# Side-chain swaps in a minibinder against LiaR

The target is the transcriptional regulatory protein LiaR from Bacillota, or possibly one domain of it.

Target sequence: MIRVVVIDDHDVVRKGIISFLQTEDDIEIAGQADSGFKGAELVIQEKPEVVLMDLIMENGNGIEATRQIMTSYPECKVIILTSYYDNEQVIPALEAGAFSYLLKTSNAQEIAEAVRKAAKDENVIEPKVANTMMNRFRTPAKKPHEDLTERELEVLLCIGDGMTNQEISEKLYIGIKTVKTHVSNILSKLEVNDRTQAAVYVHRNQLFKTAGD

Starting binder sequence: SLSRQARRVLRELSERAPRGKTFEQFFALVRELVAKEPHRSQRDNVAVIEAVMRARRQILAENARNQ

Computed backbone of the complex, before any changes:
Amino acid sequence: MIRVVVIDDHDVVRKGIISFLQTEDDIEIAGQADSGFKGAELVIQEKPEVVLMDLIMENGNGIEATRQIMTSYPECKVIILTSYYDNEQVIPALEAGAFSYLLKTSNAQEIAEAVRKAAKDENVIEPKVANTMMNRFRTPAKKPHEDLTERELEVLLCIGDGMTNQEISEKLYIGIKTVKTHVSNILSKLEVNDRTQAAVYVHRNQLFKTAGD
Amino acid sequence: SLSRQARRVLRELSERAPRGKTFEQFFALVRELVAKEPHRSQRDNVAVIEAVMRARRQILAENARNQ
Repeated sequence: MIRVVVIDDHDVVRKGIISFLQTEDDIEIAGQADSGFKGAELVIQEKPEVVLMDLIMENGNGIEATRQIMTSYPECKVIILTSYYDNEQVIPALEAGAFSYLLKTSNAQEIAEAVRKAAKDENVIEPKVANTMMNRFRTPAKKPHEDLTERELEVLLCIGDGMTNQEISEKLYIGIKTVKTHVSNILSKLEVNDRTQAAVYVHRNQLFKTAGD
Repeated sequence: SLSRQARRVLRELSERAPRGKTFEQFFALVRELVAKEPHRSQRDNVAVIEAVMRARRQILAENARNQ
């Protein structure tokens, strides 16, 4: 008997899913909730095997609810139900710990089968959602250092080498005042607090490899 | 059957993904592997994302054991 909790703030959708799943001999509804907060609390208390989680809810979102569940009950299999396959929230939900993704337009048998597969530790992703995710992964997240001018990047790499402003001035044939201006702009654009954090950024993001120095 | 490109991504994920990575490092790896292969069929996309989701769970399990 697979125990399922359904979390969706749309009453008709939530009740329709529950009505269908209750006709399945191997599925039991362990509870339901109409908000992310109430839903996460119910899941942590009831410890169902599977959760059907609406991605976008009015009084909280499915991403935060998923994160709360995965922090306290990481064995849970959270199946995201989404109305829109081209939604900016699909990657954040994956990062929060989503196990499977379906569209709300999936027929009821597809939902039941995804529940059964989740109970067997087998994930499912709606092909249109997978396409969206792959496209978003292919479009590189714009990294803060990509906003730097060519000169600012040169100065940043020198910071990563541990150079002083005087040493940078000498290496790049620019004035100390200009170096200080570049350092200030670098700290602002990277959203870091000091030179040490900028040096950490260089190594964390492997900028020497991409710069070909 | 899966394309050569998709099989390569799956192999790389299986070999590199769970070893002591933070989630940030893991998703940076995913972006790196996916960026090398600009076109994939829908079938390939499904297989790769399913593997990504599975690998994320392995990292969570490893982090829990190390606490």

All structures and outcomes here are computed predictions, not measurements.

## 1. E50R/V52E

Both swaps fall in the binder's third helix. Glu50 rests against target Asn123 and Ile125, with a backbone hydrogen bond to Asn123, while Val52 only grazes target Leu94. With E50R/V52E, the complex is predicted to be far less stable.

No reliable pose emerges. The charge reversal, the acid beside a leucine, or both could be responsible. The starting binder remains the parent sequence, the best so far and the basis for the next variant.

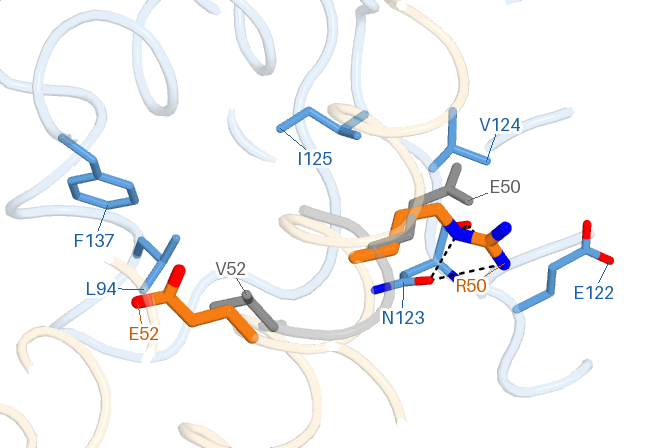
E50R/V52E near target Leu94, Asn123 and Ile125, with old side chains in gray, new ones in orange and target residues in blue. Throughout, dashed lines are the polar contacts of just the one model drawn; the description keeps to bonds found in a majority of the models.

## 2. V46N/I49F

In the same helix, Val46 touches target Pro127, and Ile49 sits among target Ile125, Ala130, Met133, Met134 and Phe137. The computed effect of V46N/I49F on binding is strongly unfavorable.

The binder cannot be placed with confidence. Phenylalanine may crowd this hydrophobic patch, and asparagine may suit the proline poorly, but the two effects cannot be separated.

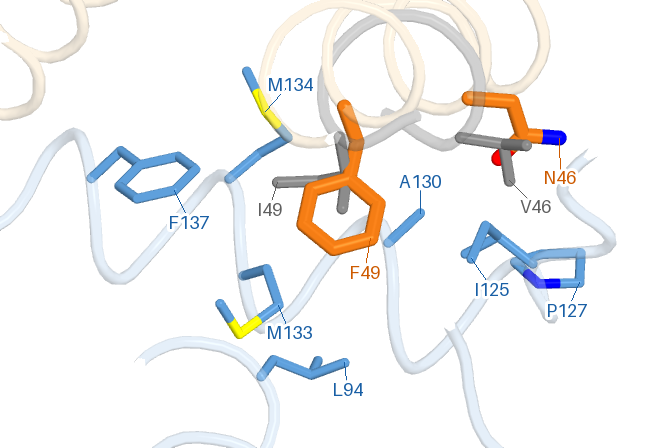
V46N/I49F with target Ile125, Pro127, Ala130, Met133, Met134 and Phe137.

## 3. V30A/I49M

This variant trims Val30, which meets target Phe137 from the second helix, and puts methionine in Ile49's hydrophobic patch. Predicted affinity stays at about the level of the parent sequence, which is retained.

Ala30 still reaches target Phe137, and Met49 keeps all the old partners except Ile125. Binder Phe23 takes over target Leu94 and Glu95 from Phe27 and also meets Ile91. Methionine's flexibility probably helps it fit.

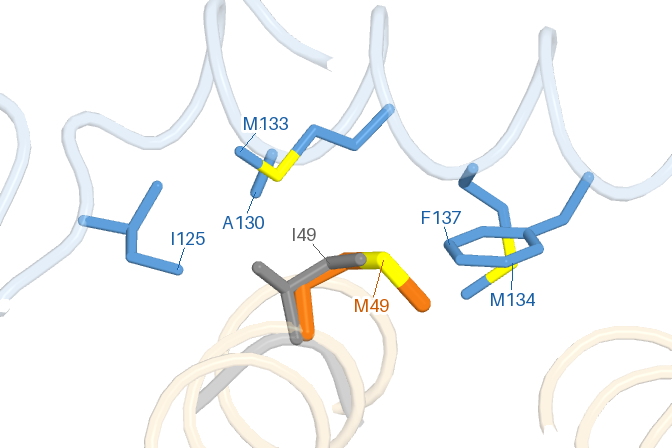
I49M among target Ile125, Ala130, Met133, Met134 and Phe137.

## 4. R31L/R56P

Arg31, in the second helix, lies against target Phe137. Arg56, in the third, touches target Gly97 and hydrogen-bonds to the backbone of Leu94, Glu95 and Ala96. R31L/R56P leaves the modelled hold on the target far looser.

There is no trustworthy pose to inspect. Proline is the likelier culprit, since it disrupts helices and cannot donate hydrogen bonds, though R31L may contribute.

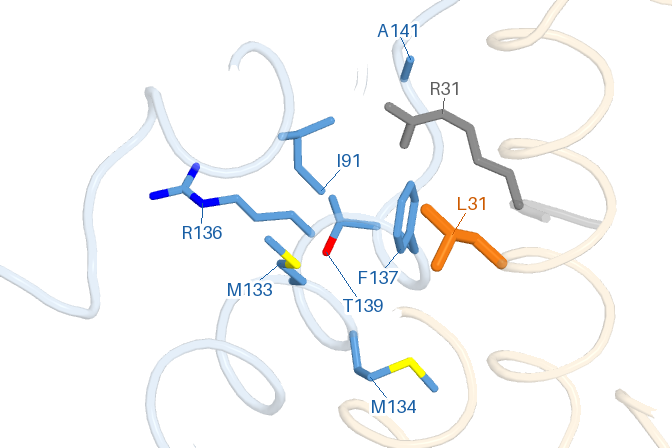
R31L overlaid on the earlier design's pose, near target Met134, Arg136, Phe137 and Thr139.

## 5. I49V

This swap removes one carbon from Ile49, which contacts target Ile125, Ala130, Met133, Met134 and Phe137. It is predicted to enhance affinity greatly, and the variant becomes the parent sequence.

Val49 keeps target Ile125, Ala130 and Met133. Binder Phe23 settles onto target Ile91, Leu94 and Glu95, as Phe27 leaves the latter two. A smaller side chain may let the helix seat more comfortably. The Phe23 contacts cannot be the whole explanation, because variant 3 gains them without benefit.

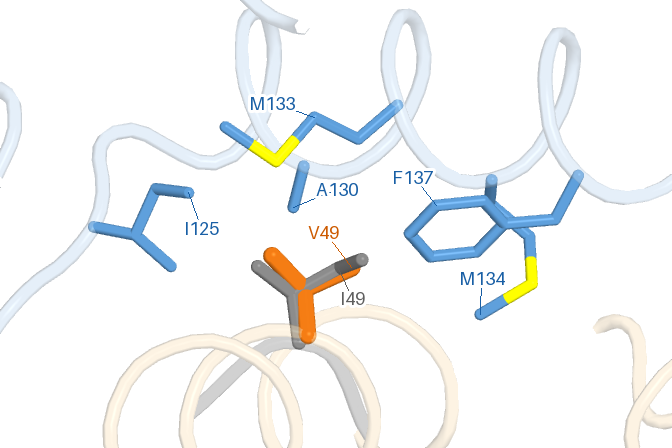
I49V among target Ile125, Ala130, Met133, Met134 and Phe137.

## 6. F27W

In the second helix, Phe27 now touches target Ile91, Arg136 and Phe137. Judged against the parent sequence, the F27W variant's predicted hold is much looser.

Trp27 contacts target Ile91, Leu94 and Phe137, while binder Phe23 loses Ile91, Leu94 and Glu95. The larger ring probably takes up too much room on this shared surface.

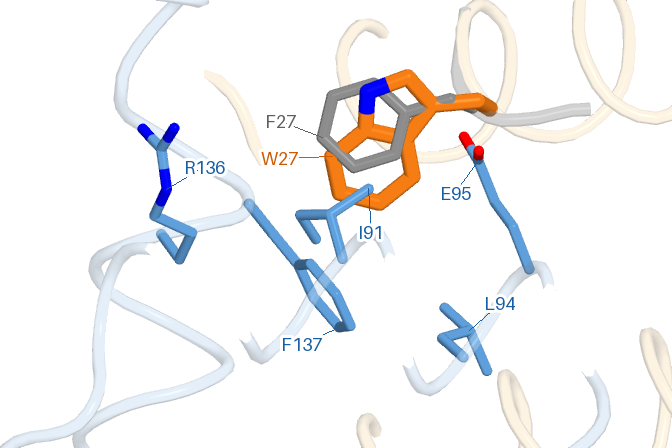
F27W with target Ile91, Leu94, Glu95, Arg136 and Phe137.

## 7. H39F/R56L

His39 is a binder loop residue with no lasting target contact. Arg56 now lies along target Leu94 and Glu95 and hydrogen-bonds to the Glu95 backbone. If the binder acquires H39F/R56L, the complex is expected to be less stable.

Phe39 picks up target Met134 and a backbone hydrogen bond to Arg138, but Leu56 retains only target Leu94. Losing the bond to Glu95 may outweigh the loop's gains, although the swaps are not tested separately.

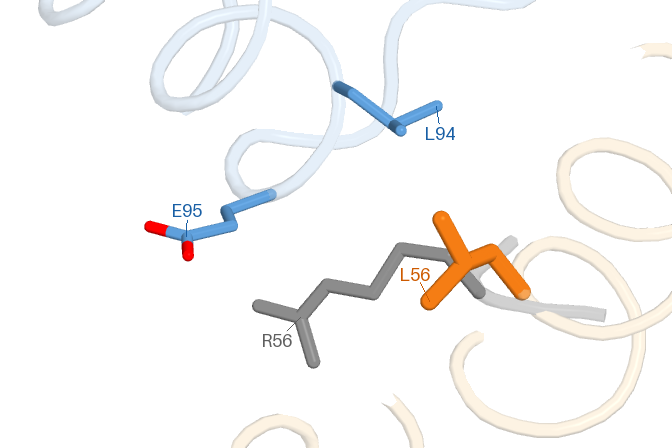
R56L beside target Leu94 and Glu95.

## 8. R56V

Here valine alone replaces Arg56, the partner of target Leu94 and Glu95. The predicted effect on binding is unfavorable.

Val56 touches both residues but makes no hydrogen bond, and binder Phe23 again loses its contacts. This suggests that position 56 needs more than hydrophobic contact, although valine's modest helix propensity could also matter.

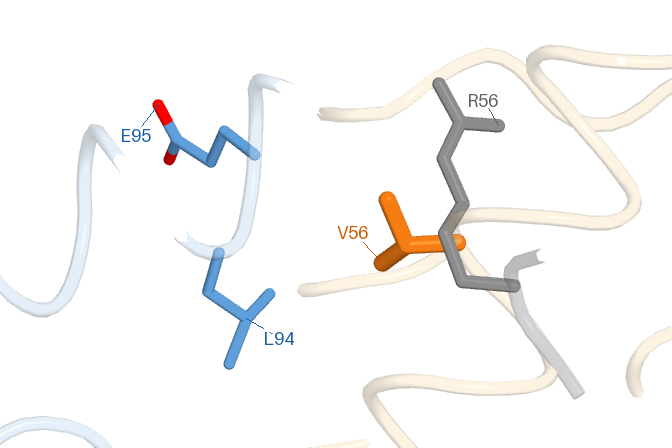
R56V beside target Leu94 and Glu95.

## 9. R57M

From the third helix, Arg57 lies against target Met70, Gly97 and Phe99 and hydrogen-bonds to the backbone of Cys76 and Gly97. Following R57M, computed affinity drops sharply.

Met57 merely brushes target Pro74, and binder Phe23 loses its contacts too. Target loops appear to offer backbone carbonyls here, which arginine can engage and methionine cannot.

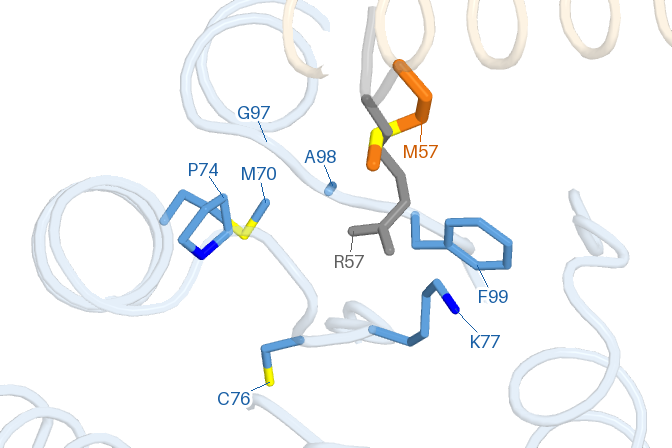
R57M near target Met70, Pro74, Cys76, Gly97 and Phe99.

## 10. F23H/V49R/A61R

Phe23, in the second helix, covers target Ile91, Leu94 and Glu95. In the third, Val49 meets target Ile125, Ala130 and Met133, and Ala61 just reaches target Pro74. Together, these swaps leave the predicted hold far looser.

No convincing pose is found. Forcing a long, charged arginine into the patch around Val49 is the most plausible cause, but the other swaps may share the blame.

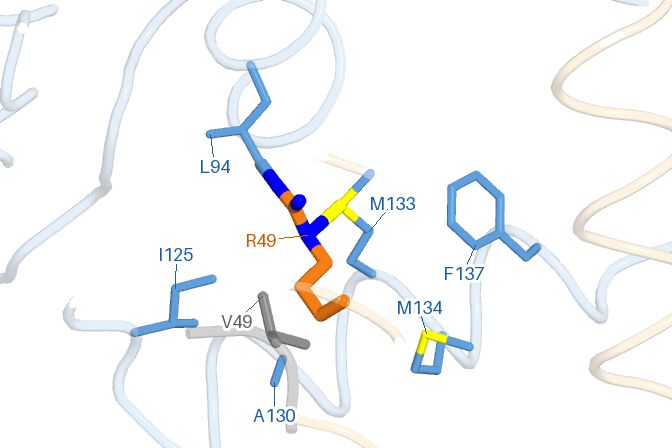
V49R among target Leu94, Ile125, Ala130, Met133, Met134 and Phe137.

## 11. F27L/Q42E/R56W

Phe27 contacts target Ile91, Arg136 and Phe137, Gln42 meets target Pro127 from the third helix, and Arg56 engages target Leu94 and Glu95. The combination is predicted to be roughly affinity-neutral, so the parent sequence stands.

Leu27 keeps only target Phe137, while Glu42 adds a hydrogen bond to target Asn131. Trp56 preserves arginine's contacts, including the bond to the Glu95 backbone. That fits a need for a donor at position 56, though the swaps could also be offsetting one another.

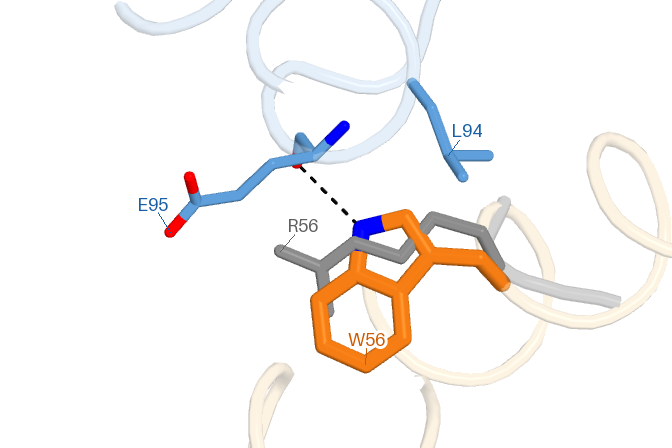
R56W beside target Leu94 and Glu95.

## 12. R40M

Arg40, in the binder's loop, holds its positive charge close to target Arg138. With methionine there, the modelled hold is neither clearly firmer nor looser, and the swap is not kept.

Met40 rests on target Met134, and the pose shifts, with binder Phe27 replacing Phe23 on target Leu94 and Glu95. Any relief from repulsion may be small, or cancelled by the rearrangement.

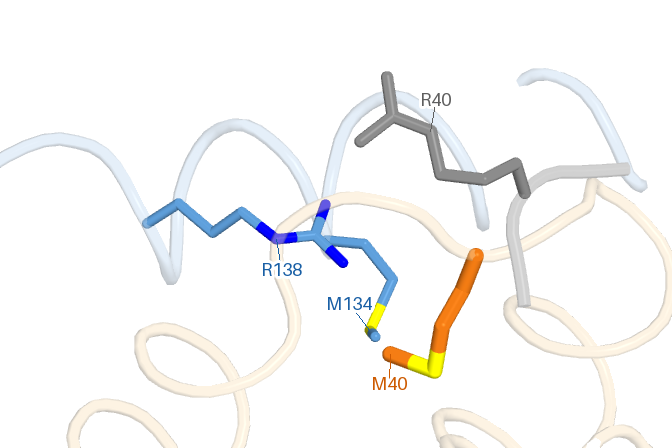
R40M with target Met134 and Arg138.

## 13. R40L/E50S

This variant replaces Arg40, near target Arg138, and shortens Glu50, which leans on target Asn123 and Ile125. With R40L/E50S, the complex is predicted to be more stable, and both swaps join I49V in the parent sequence.

Ser50 keeps the backbone hydrogen bond to target Asn123 and adds another hydrogen bond to that residue. Leu40 only skims target Met134 and Arg138, while binder Val34 and Glu37 gain backbone hydrogen bonds to Arg138. A neater polar fit, reduced repulsion, or both could explain the gain.

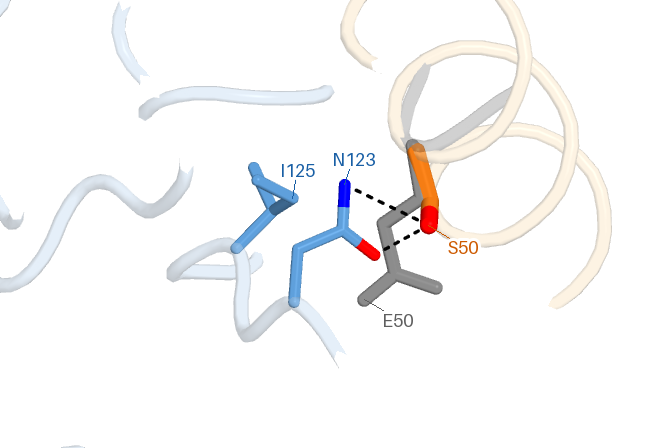
E50S beside target Asn123 and Ile125, with the old binder overlaid on the new pose.

## 14. F27M/E37A/A61I

Phe27 touches target Ile91, Arg136 and Phe137, the loop's Glu37 makes a backbone hydrogen bond to target Arg138, and Ala61 grazes target Pro74. The computed effect of the three swaps on binding is favorable, and all are carried forward.

Met27 contacts target Phe137, Ala37 preserves the backbone bond, and Ile61 now packs against target Pro74. Binder Leu60 also gains target Met70. Fuller hydrophobic contact late in the third helix may help, but no swap can be credited individually.

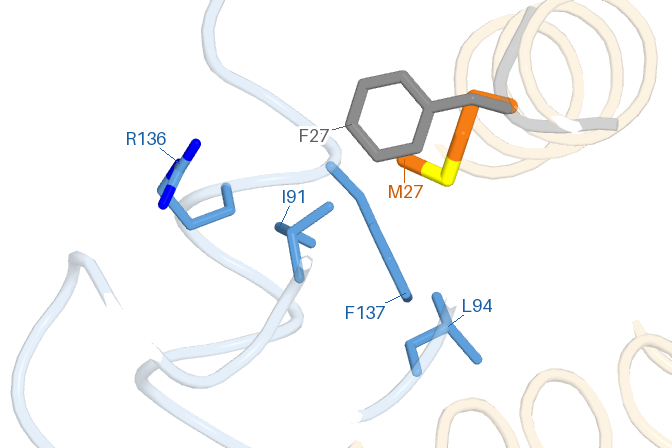
F27M with target Ile91, Leu94, Arg136 and Phe137.

## 15. V34R/M53D/R57E

Val34, in the second helix, meets target Met134, Phe137 and Arg138. In the third, Met53 nestles among target Leu94, Ala98, Ser100, Ile125 and Met133, and Arg57 bonds to the target backbone at Cys76 and Gly97. Following these swaps, predicted affinity falls steeply, and the parent sequence stays.

The binder's placement becomes uncertain. Two hydrophobic contact residues turn charged and an acid faces backbone carbonyls, any of which could be damaging.

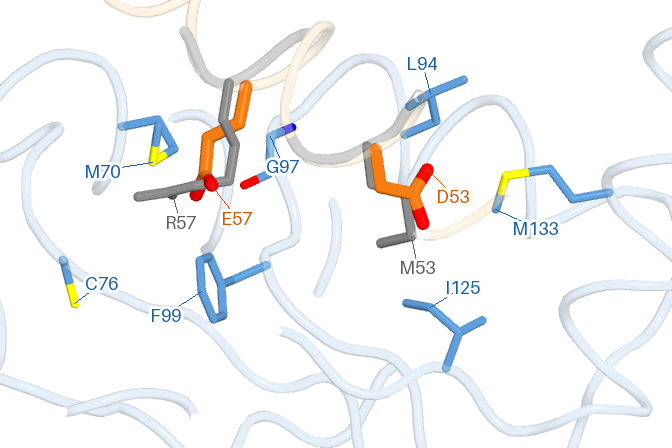
M53D/R57E overlaid on the earlier design's pose, near target Cys76, Leu94, Gly97, Phe99, Ile125 and Met133.

## What the predictions favor

The best design is variant 14, which carries F27M/E37A/R40L/I49V/E50S/A61I. It ranks far above the start, and its interface is predicted with confidence.

Final binder sequence: SLSRQARRVLRELSERAPRGKTFEQFMALVRELVAKAPHLSQRDNVAVVSAVMRARRQILIENARNQ

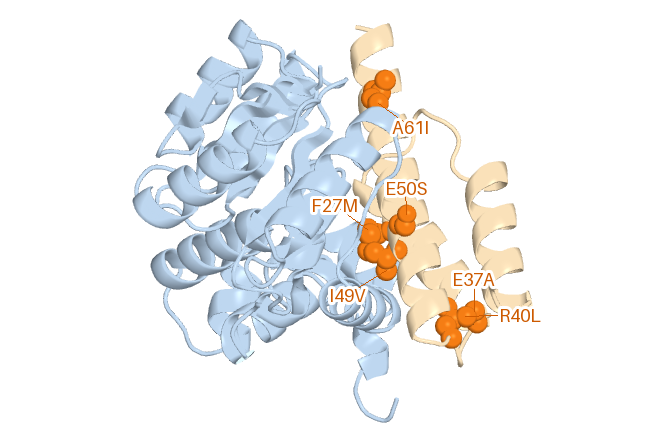
The final complex, with the target in pale blue, the binder in pale orange and side chains that differ from the start as orange spheres.

The predictions favor a hydrophobic core of carefully sized side chains. Binder position 49 does best with compact valine against target Ala130 and Met133, while Met53 spans target Leu94, Ile125 and Met133. From the second helix, Met27, Val30 and Val34 gather around target Phe137, and Phe23 covers target Ile91 and Leu94. Binder Leu60 and Ile61 extend the contact to target Met70 and Pro74.

Around that core, they favor hydrogen-bond donors aimed at the target's backbone: arginine at binder position 57 for Cys76 and Gly97, and arginine, or perhaps tryptophan, at 56 for Glu95. Serine at 50, facing target Asn123, is favored together with uncharged leucine at 40, near target Arg138.

They argue against tryptophan at binder position 27 and against removing the donors at 56 or 57. Less certainly, because these swaps come only in combinations, they disfavor phenylalanine at 49, proline in the third helix, and charges at the hydrophobic positions 34, 49, 52 and 53.